Mutating a minibinder against an HNH nuclease domain

The target is an HNH nuclease domain-containing protein, and the sequence used here may be just one domain of it.

Target sequence: MKPIDRFNSKVKPKGSCLEWQASRFSSGYGQFFADGKNHRAHRWLYEHVNGKLSDGLVVRHTCDNPACVNIEHLEVGTQQDNINDKVLRGRQLRGENHGRALLTREDVERIRESNETHRELAKRFSVSEGCINNIKLRRTWK

The site spans helices, strands and loops. The target's Phe33 offers an aromatic surface, with the positively charged Arg6, Lys10 and Arg40 in the same site, along with a loop carrying Ser26 and Ser27 and a helix carrying Lys86.

The 93-residue minibinder starts as: SKYRREIPIEFEVNGDKDPYGDDSVTKTEPIELDKEKEYQQIDKTVTVKDKNGNEHTYDIRLRFRKEEEGFSAIIVIKDENGKTVLHDDFELN

It meets the target mainly through its first and sixth strands. Each mutant is made from the working design, the best so far, and compared with it. All structures and binding changes come from a model's prediction for each variant, and none is measured.

The first mutant is Pro19→Leu, in a binder loop where the proline only grazes the target's Tyr29. Computed binding goes up, and this becomes the working design. The leucine brushes the target's Gln79, Ile83 and Lys86, while the binder's Asp16 gains a salt bridge to Lys86 and its Glu12 another hydrogen bond to the target's Ser26. Since the leucine touches so little, the benefit may come from the loop resettling.

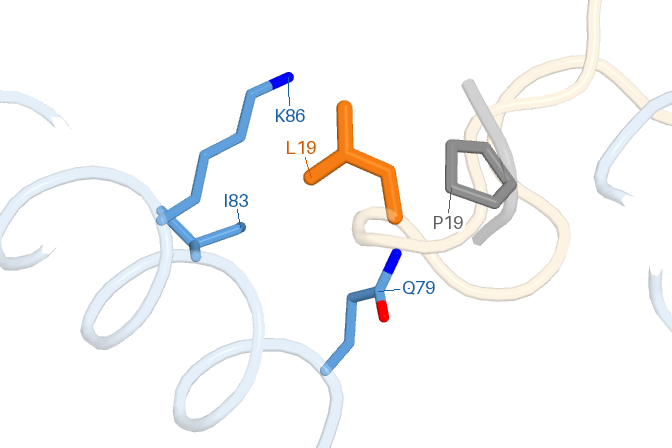
Pro19→Leu near the target's Gln79, Ile83 and Lys86, with the old binder laid onto the new pose, the old side chain gray, the new one orange and target residues blue. The close-ups each come from a single predicted structure, whose polar contacts are dashed; the text counts only contacts that most of the models share.

Next come Pro8→Ala, Leu19→Pro and Glu36→Asp. The binder's Pro8, in the first strand, rests against the target's Lys37; Leu19 has the light contacts just described, and Glu36, in a loop, has no steady ones. This mutant is predicted to bind more tightly and is carried forward, restoring the proline at 19. The pose shifts: Ala8 forms backbone hydrogen bonds with the target's Gly36 and Asn38, and the binder's Ile9 meets the target's Phe33. Alanine has the backbone NH that proline lacks, which plausibly helps strand pairing, though no mutant isolates it.

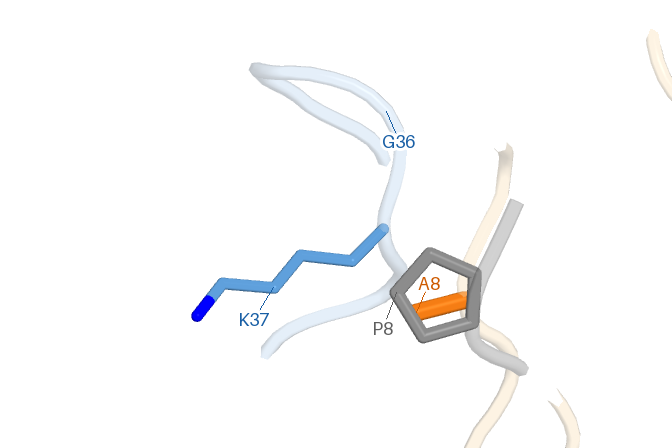
Pro8→Ala beside the target's Gly36 and Lys37.

Arg5→Glu, Asn14→Asp and Val48→Ala alter the binder's first strand, a loop and its third strand, all at residues without steady target contact. Predicted affinity is much lower. Asp14 just reaches the target's Ser26, and the pose moves so that the binder's Glu10 takes over from Ala8 in pairing with the target's Gly36. The first strand seems to have slipped, but the contacts do not reveal which mutation is responsible.

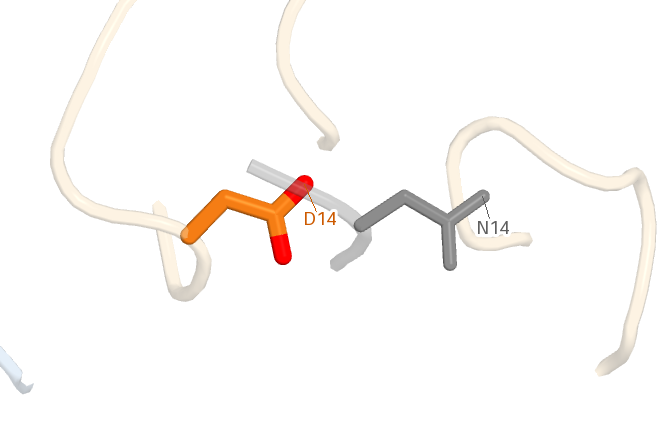
Asn14→Asp, with the old binder laid onto the new pose and no target residue close enough to draw.

Ala73→Gly and Val76→Glu both fall in the fifth strand, where neither old residue steadily touches the target. The predicted effect is positive, and both join the working design. The new residues make no steady contact either, but the pose shifts. The binder's Ala8 now lies against the target's Lys37, Ile9 against Asn38, and Tyr20 hydrogen-bonds to Arg94, while the binder's Ile7 leaves Phe33. The benefit is presumably indirect and cannot be assigned to either mutation.

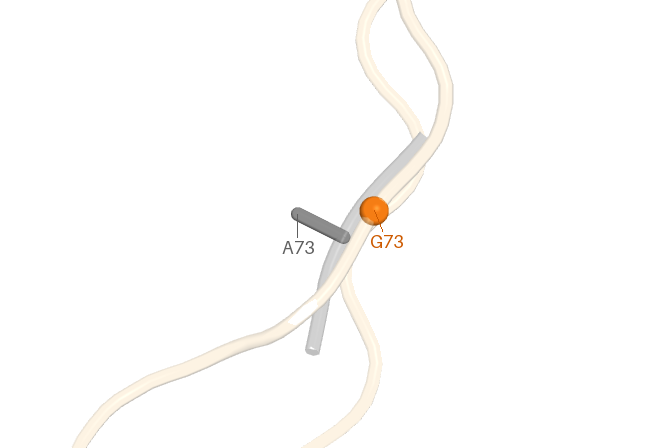
Ala73→Gly, with no target residue near enough to show.

Phe90→Gln replaces a sixth-strand ring that sits against the target's Phe33. The mutant ranks worse. Glutamine still reaches Phe33, but the binder's Ile9 loses the target's Asn38 and its Glu91 loses Pro3. A flexible, polar side chain is probably a poorer partner for an aromatic surface than another phenylalanine.

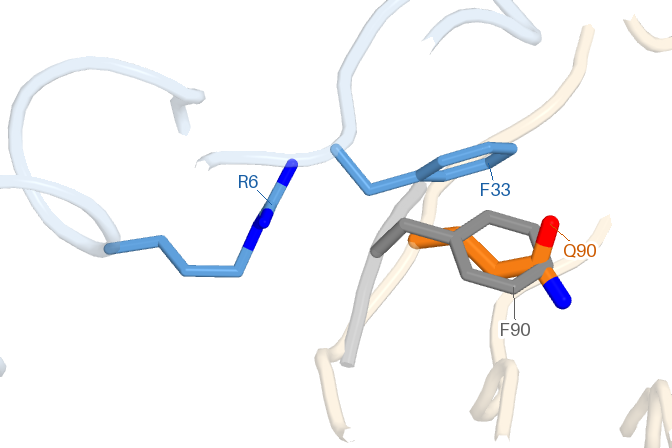
Phe90→Gln with the target's Arg6 and Phe33.

His87→Phe and Glu91→Arg also alter the sixth strand. His87 hydrogen-bonds through its backbone to the target's Ser23, and Glu91 touches the target's Pro3 and forms a salt bridge with Arg6. Computed binding drops sharply, and the model cannot place the binder reliably, so there are no new contacts to read. A positive charge facing Arg6 is a natural suspect, although the phenylalanine may contribute.

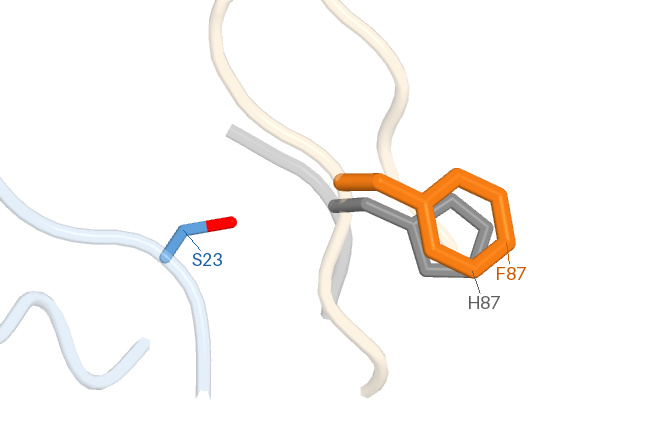
His87→Phe near the target's Ser23, with the mutant laid onto the earlier pose.

Ile75→Glu and Phe90→Leu change two binder residues that both lean on the target's Phe33, from the fifth and sixth strands. The predicted effect is strongly negative, with no dependable pose. Putting a charge on a hydrophobic patch while removing a ring could well undo its packing, but the two effects cannot be separated.

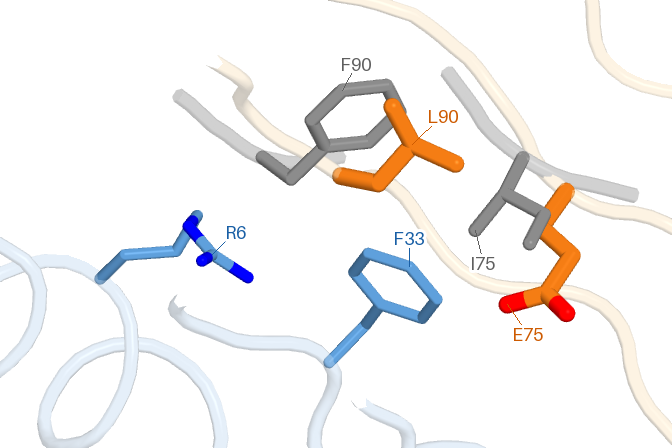
Phe90→Leu and Ile75→Glu with the target's Arg6 and Phe33.

Another mutant combines Ala8→Ile, Glu10→Leu and Ile75→Thr. Ala8 pairs with the backbone of the target's Gly36 and touches Lys37, and Ile75 contacts Phe33. The binder's Glu10, in the first strand, makes a backbone hydrogen bond to the target's Asn38 and a salt bridge with Arg40. This design ranks far worse, and its placement is uncertain. Leucine cannot keep the salt bridge, threonine offers less hydrophobic surface, and isoleucine might crowd the paired strands; any of these could matter.

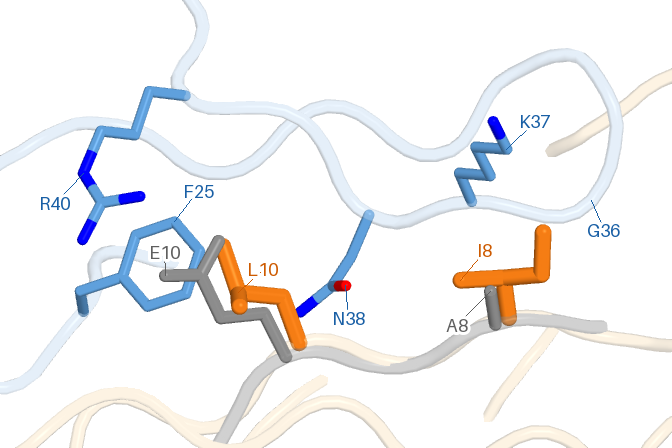
Glu10→Leu and Ala8→Ile, laid onto the earlier pose, near the target's Phe25, Gly36, Lys37, Asn38 and Arg40.

Phe90→Asp returns to the binder ring that contacts the target's Phe33. The mutant is predicted to bind more weakly. Asp90 still touches Phe33 and gains a salt bridge with the target's Arg6, but the binder's Glu91 loses its own bridge to Arg6 and moves to the target's Met1. One charge pair has replaced another, apparently at the cost of aromatic packing, in line with the glutamine result.

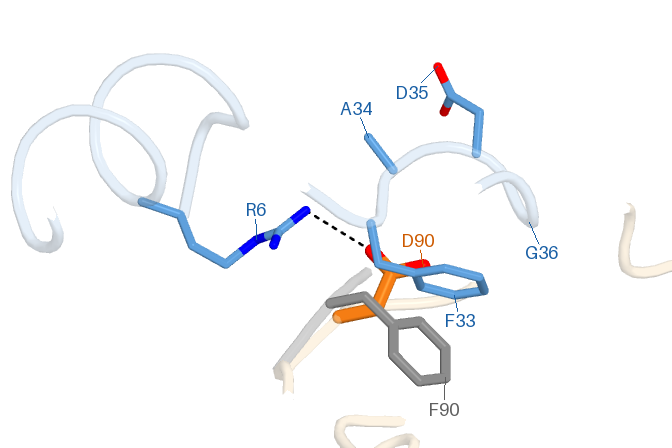
Phe90→Asp with the target's Arg6, Phe33, Ala34, Asp35 and Gly36.

Glu10→Tyr changes only the binder residue that bonds to the target's Asn38 and pairs with Arg40. Predicted affinity falls steeply, and no trustworthy pose emerges. Here a single mutation is enough to do the damage. Tyrosine and the earlier leucine both lack the negative charge, suggesting that the Arg40 salt bridge matters, though the ring's bulk may also hurt.

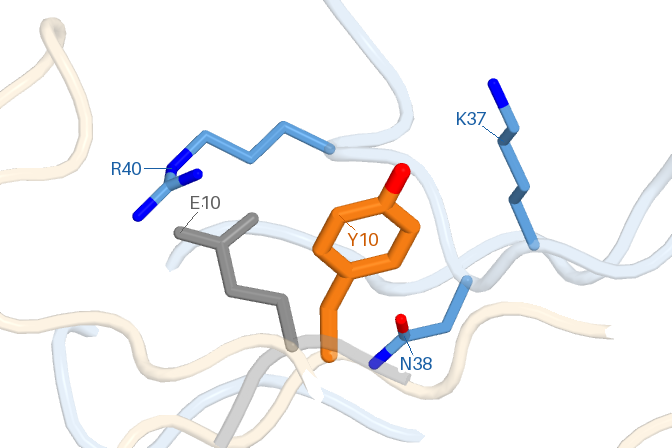
Glu10→Tyr, laid onto the earlier pose, by the target's Lys37, Asn38 and Arg40.

Tyr20→Phe removes a hydroxyl from a binder loop residue that lies against the target's Val87 and Arg94 and hydrogen-bonds to the latter. Computed binding is about unchanged, so the tyrosine stays. Phenylalanine keeps both packing contacts and adds the target's Gly90. The hydrogen bond appears dispensable, perhaps because water can satisfy the arginine just as well.

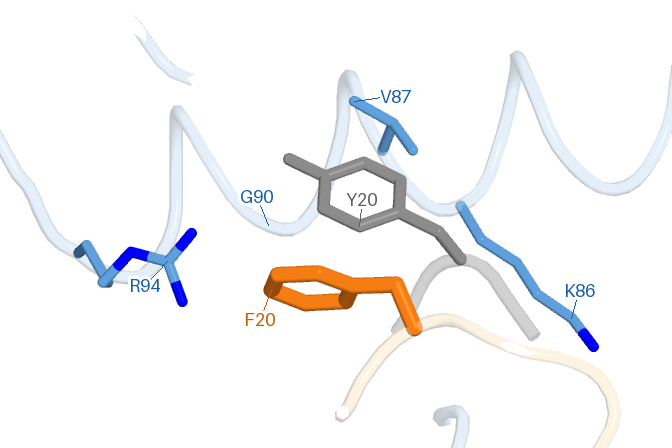
Tyr20→Phe, with the old binder laid onto the new pose, near the target's Lys86, Val87, Gly90 and Arg94.

Ala8→Met, Ile75→Leu and Phe90→His affect the binder's contact with the target's Gly36 and Lys37, along with two of its contacts to Phe33. The mutant is predicted to bind far more weakly and has no reliable pose. Leucine keeps the hydrophobicity and histidine keeps a ring, so shape may count as well as chemical class. The longer side chain at 8 could equally be to blame.

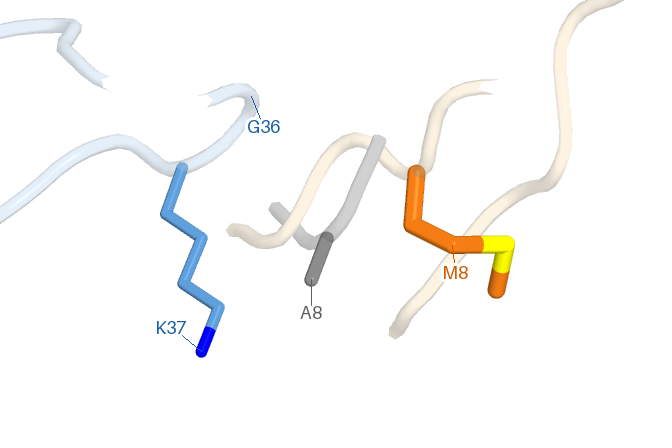
Ala8→Met near the target's Gly36 and Lys37, with the mutant laid onto the earlier pose.

Asp22→Glu lengthens a binder loop residue that forms a salt bridge with the target's Lys86. It ranks about the same and is not kept. Glutamate loses the bridge and only skims the target's Gln79 and Ile83, while the binder's Tyr20 loses its Val87 contact and Arg94 hydrogen bond. These loop interactions seem to contribute little.

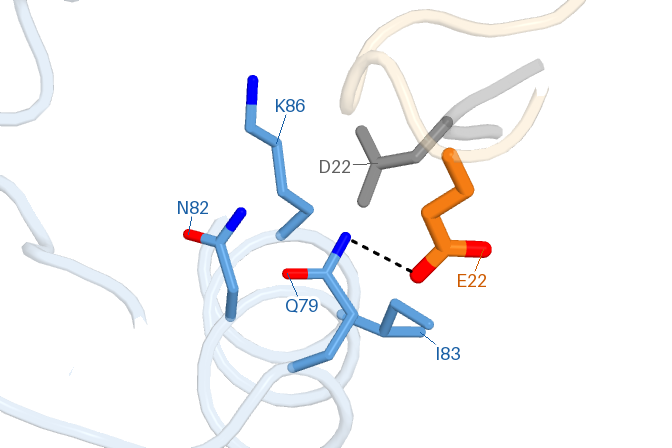
Asp22→Glu with the target's Gln79, Asn82, Ile83 and Lys86.

Pro19→Gln comes paired with Asp89→Asn. The proline now has no steady target contact, whereas Asp89, in the sixth strand, lies against the target's Arg6, hydrogen-bonds to it through the backbone and forms a salt bridge with Lys10. Computed binding goes down a long way, leaving the pose uncertain. Asparagine has nearly aspartate's shape without its charge, so the lost salt bridge is the likelier cause, though it is not tested alone.

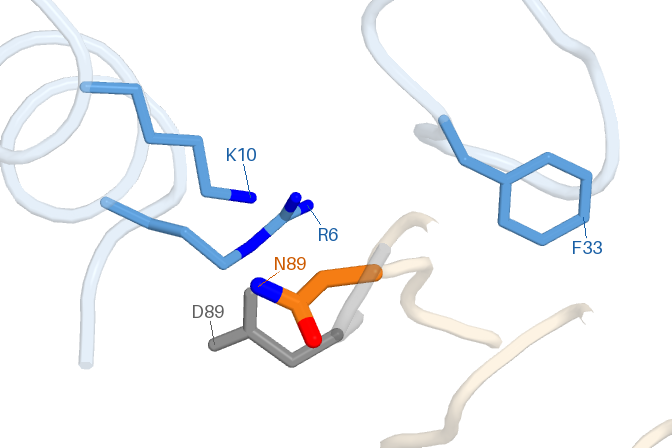
Asp89→Asn, laid onto the earlier pose, with the target's Arg6, Lys10 and Phe33.

Asp22→Tyr puts a ring in place of the binder's partner for the target's Lys86. The predicted effect is roughly neutral, and the working design stands. Tyrosine instead settles against the target's Ser26 and Ser27. Evidently this position can accommodate a bulky, uncharged residue.

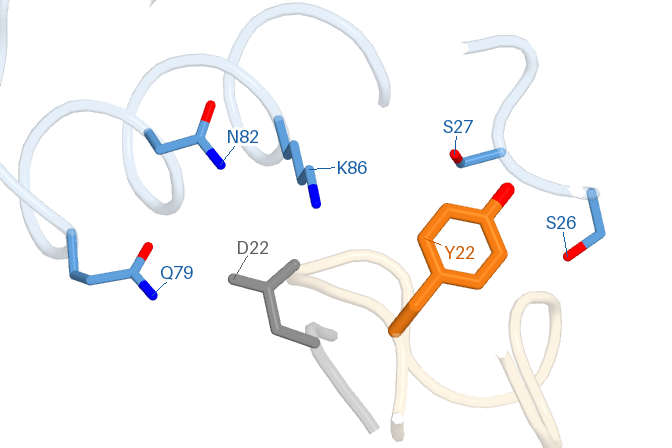
Asp22→Tyr among the target's Ser26, Ser27, Gln79, Asn82 and Lys86.

Asp22→Glu reappears alongside Asp88→Tyr. Asp22 pairs with the target's Lys86, while Asp88, in the sixth strand, forms salt bridges with the target's Arg6 and Lys10, touches Phe33 and hydrogen-bonds to its backbone. Predicted affinity is far lower, with no credible pose. Because Asp22→Glu alone made little difference, Asp88→Tyr is the probable cause. A large neutral ring would struggle to replace a compact carboxylate serving several partners.

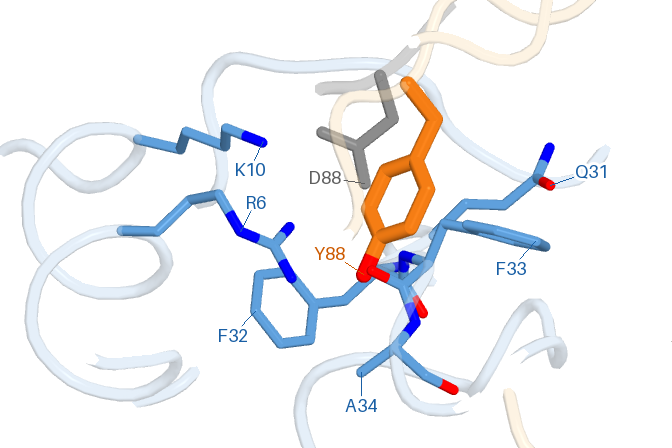
Asp88→Tyr, laid onto the earlier pose, with the target's Arg6, Lys10, Gln31, Phe32, Phe33 and Ala34.

Gly21→His and Asp22→Gln change neighbors in the binder loop, the first without steady contact and the second paired with the target's Lys86. Computed binding hardly moves, and neither is adopted. His21 finds no steady partner, and Gln22 lightly touches the target's Ser26. Once more, the Lys86 salt bridge looks optional.

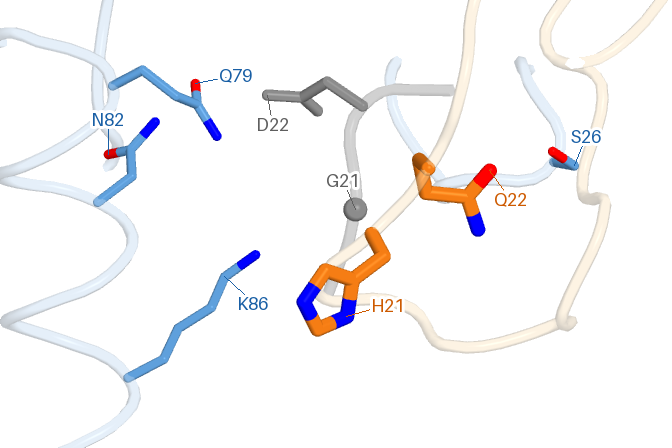
Asp22→Gln and Gly21→His near the target's Ser26, Gln79, Asn82 and Lys86.

His56→Tyr sits in the binder's fourth strand, where the histidine makes no steady target contact. The mutant ranks level with the working design, which is retained. The tyrosine makes no steady contact either, which fits the result. The binder's Ala8 loses the target's Lys37 and Tyr20 loses some contacts, at no evident cost.

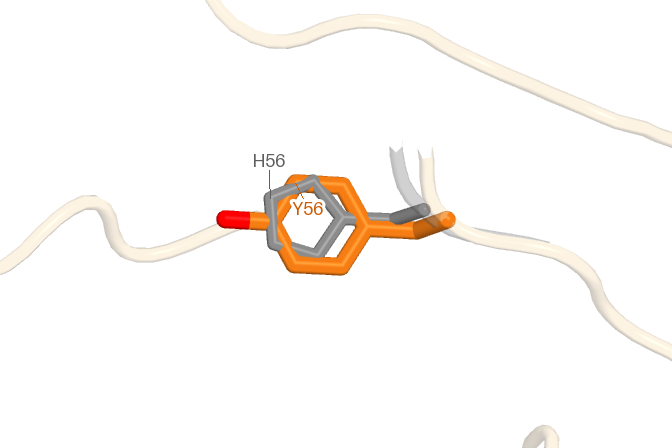
His56→Tyr, with no target residue close enough to appear.

The best design overall is therefore the one reached with the fourth mutant. It differs from the start by Pro8→Ala, Glu36→Asp, Ala73→Gly and Val76→Glu, ranks far better, and has a confidently predicted interface.

Final sequence: SKYRREIAIEFEVNGDKDPYGDDSVTKTEPIELDKDKEYQQIDKTVTVKDKNGNEHTYDIRLRFRKEEEGFSGIIEIKDENGKTVLHDDFELN

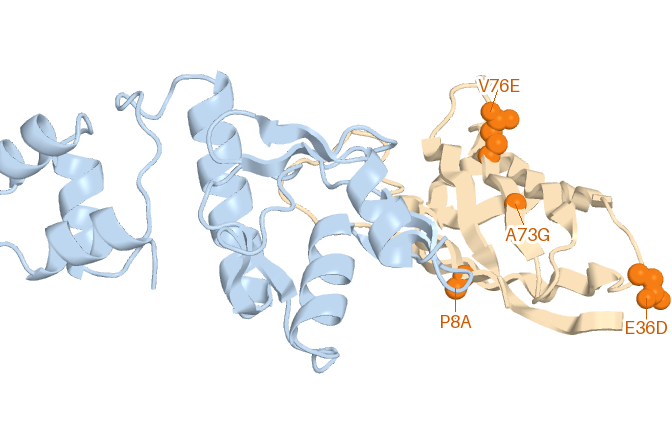
The final complex, with the target pale blue, the binder pale orange and side chains that differ from the start as orange spheres.

The predictions favor a binder that meets this target's positive charges with acidic side chains: Glu10 for the target's Arg40, and Asp88, Asp89 and Glu91 for its Arg6 and Lys10. The evidence is most direct for binder positions 10 and 88. The binder's Glu12 also engages the target's Arg40 and serine loop, but is never mutated. Around the target's Phe33, the predictions favor hydrophobic packing, with phenylalanine at 90 and probably isoleucine at 75. Alanine at 8 appears to suit backbone pairing with the target's Gly36.

The changes to avoid are those that remove these acidic groups or put polar residues against Phe33. Binder positions 20 to 22 and 56 tolerate the substitutions tried, without predicted gain. Positions away from the interface still deserve care, since changing them can shift the modelled pose for better or worse.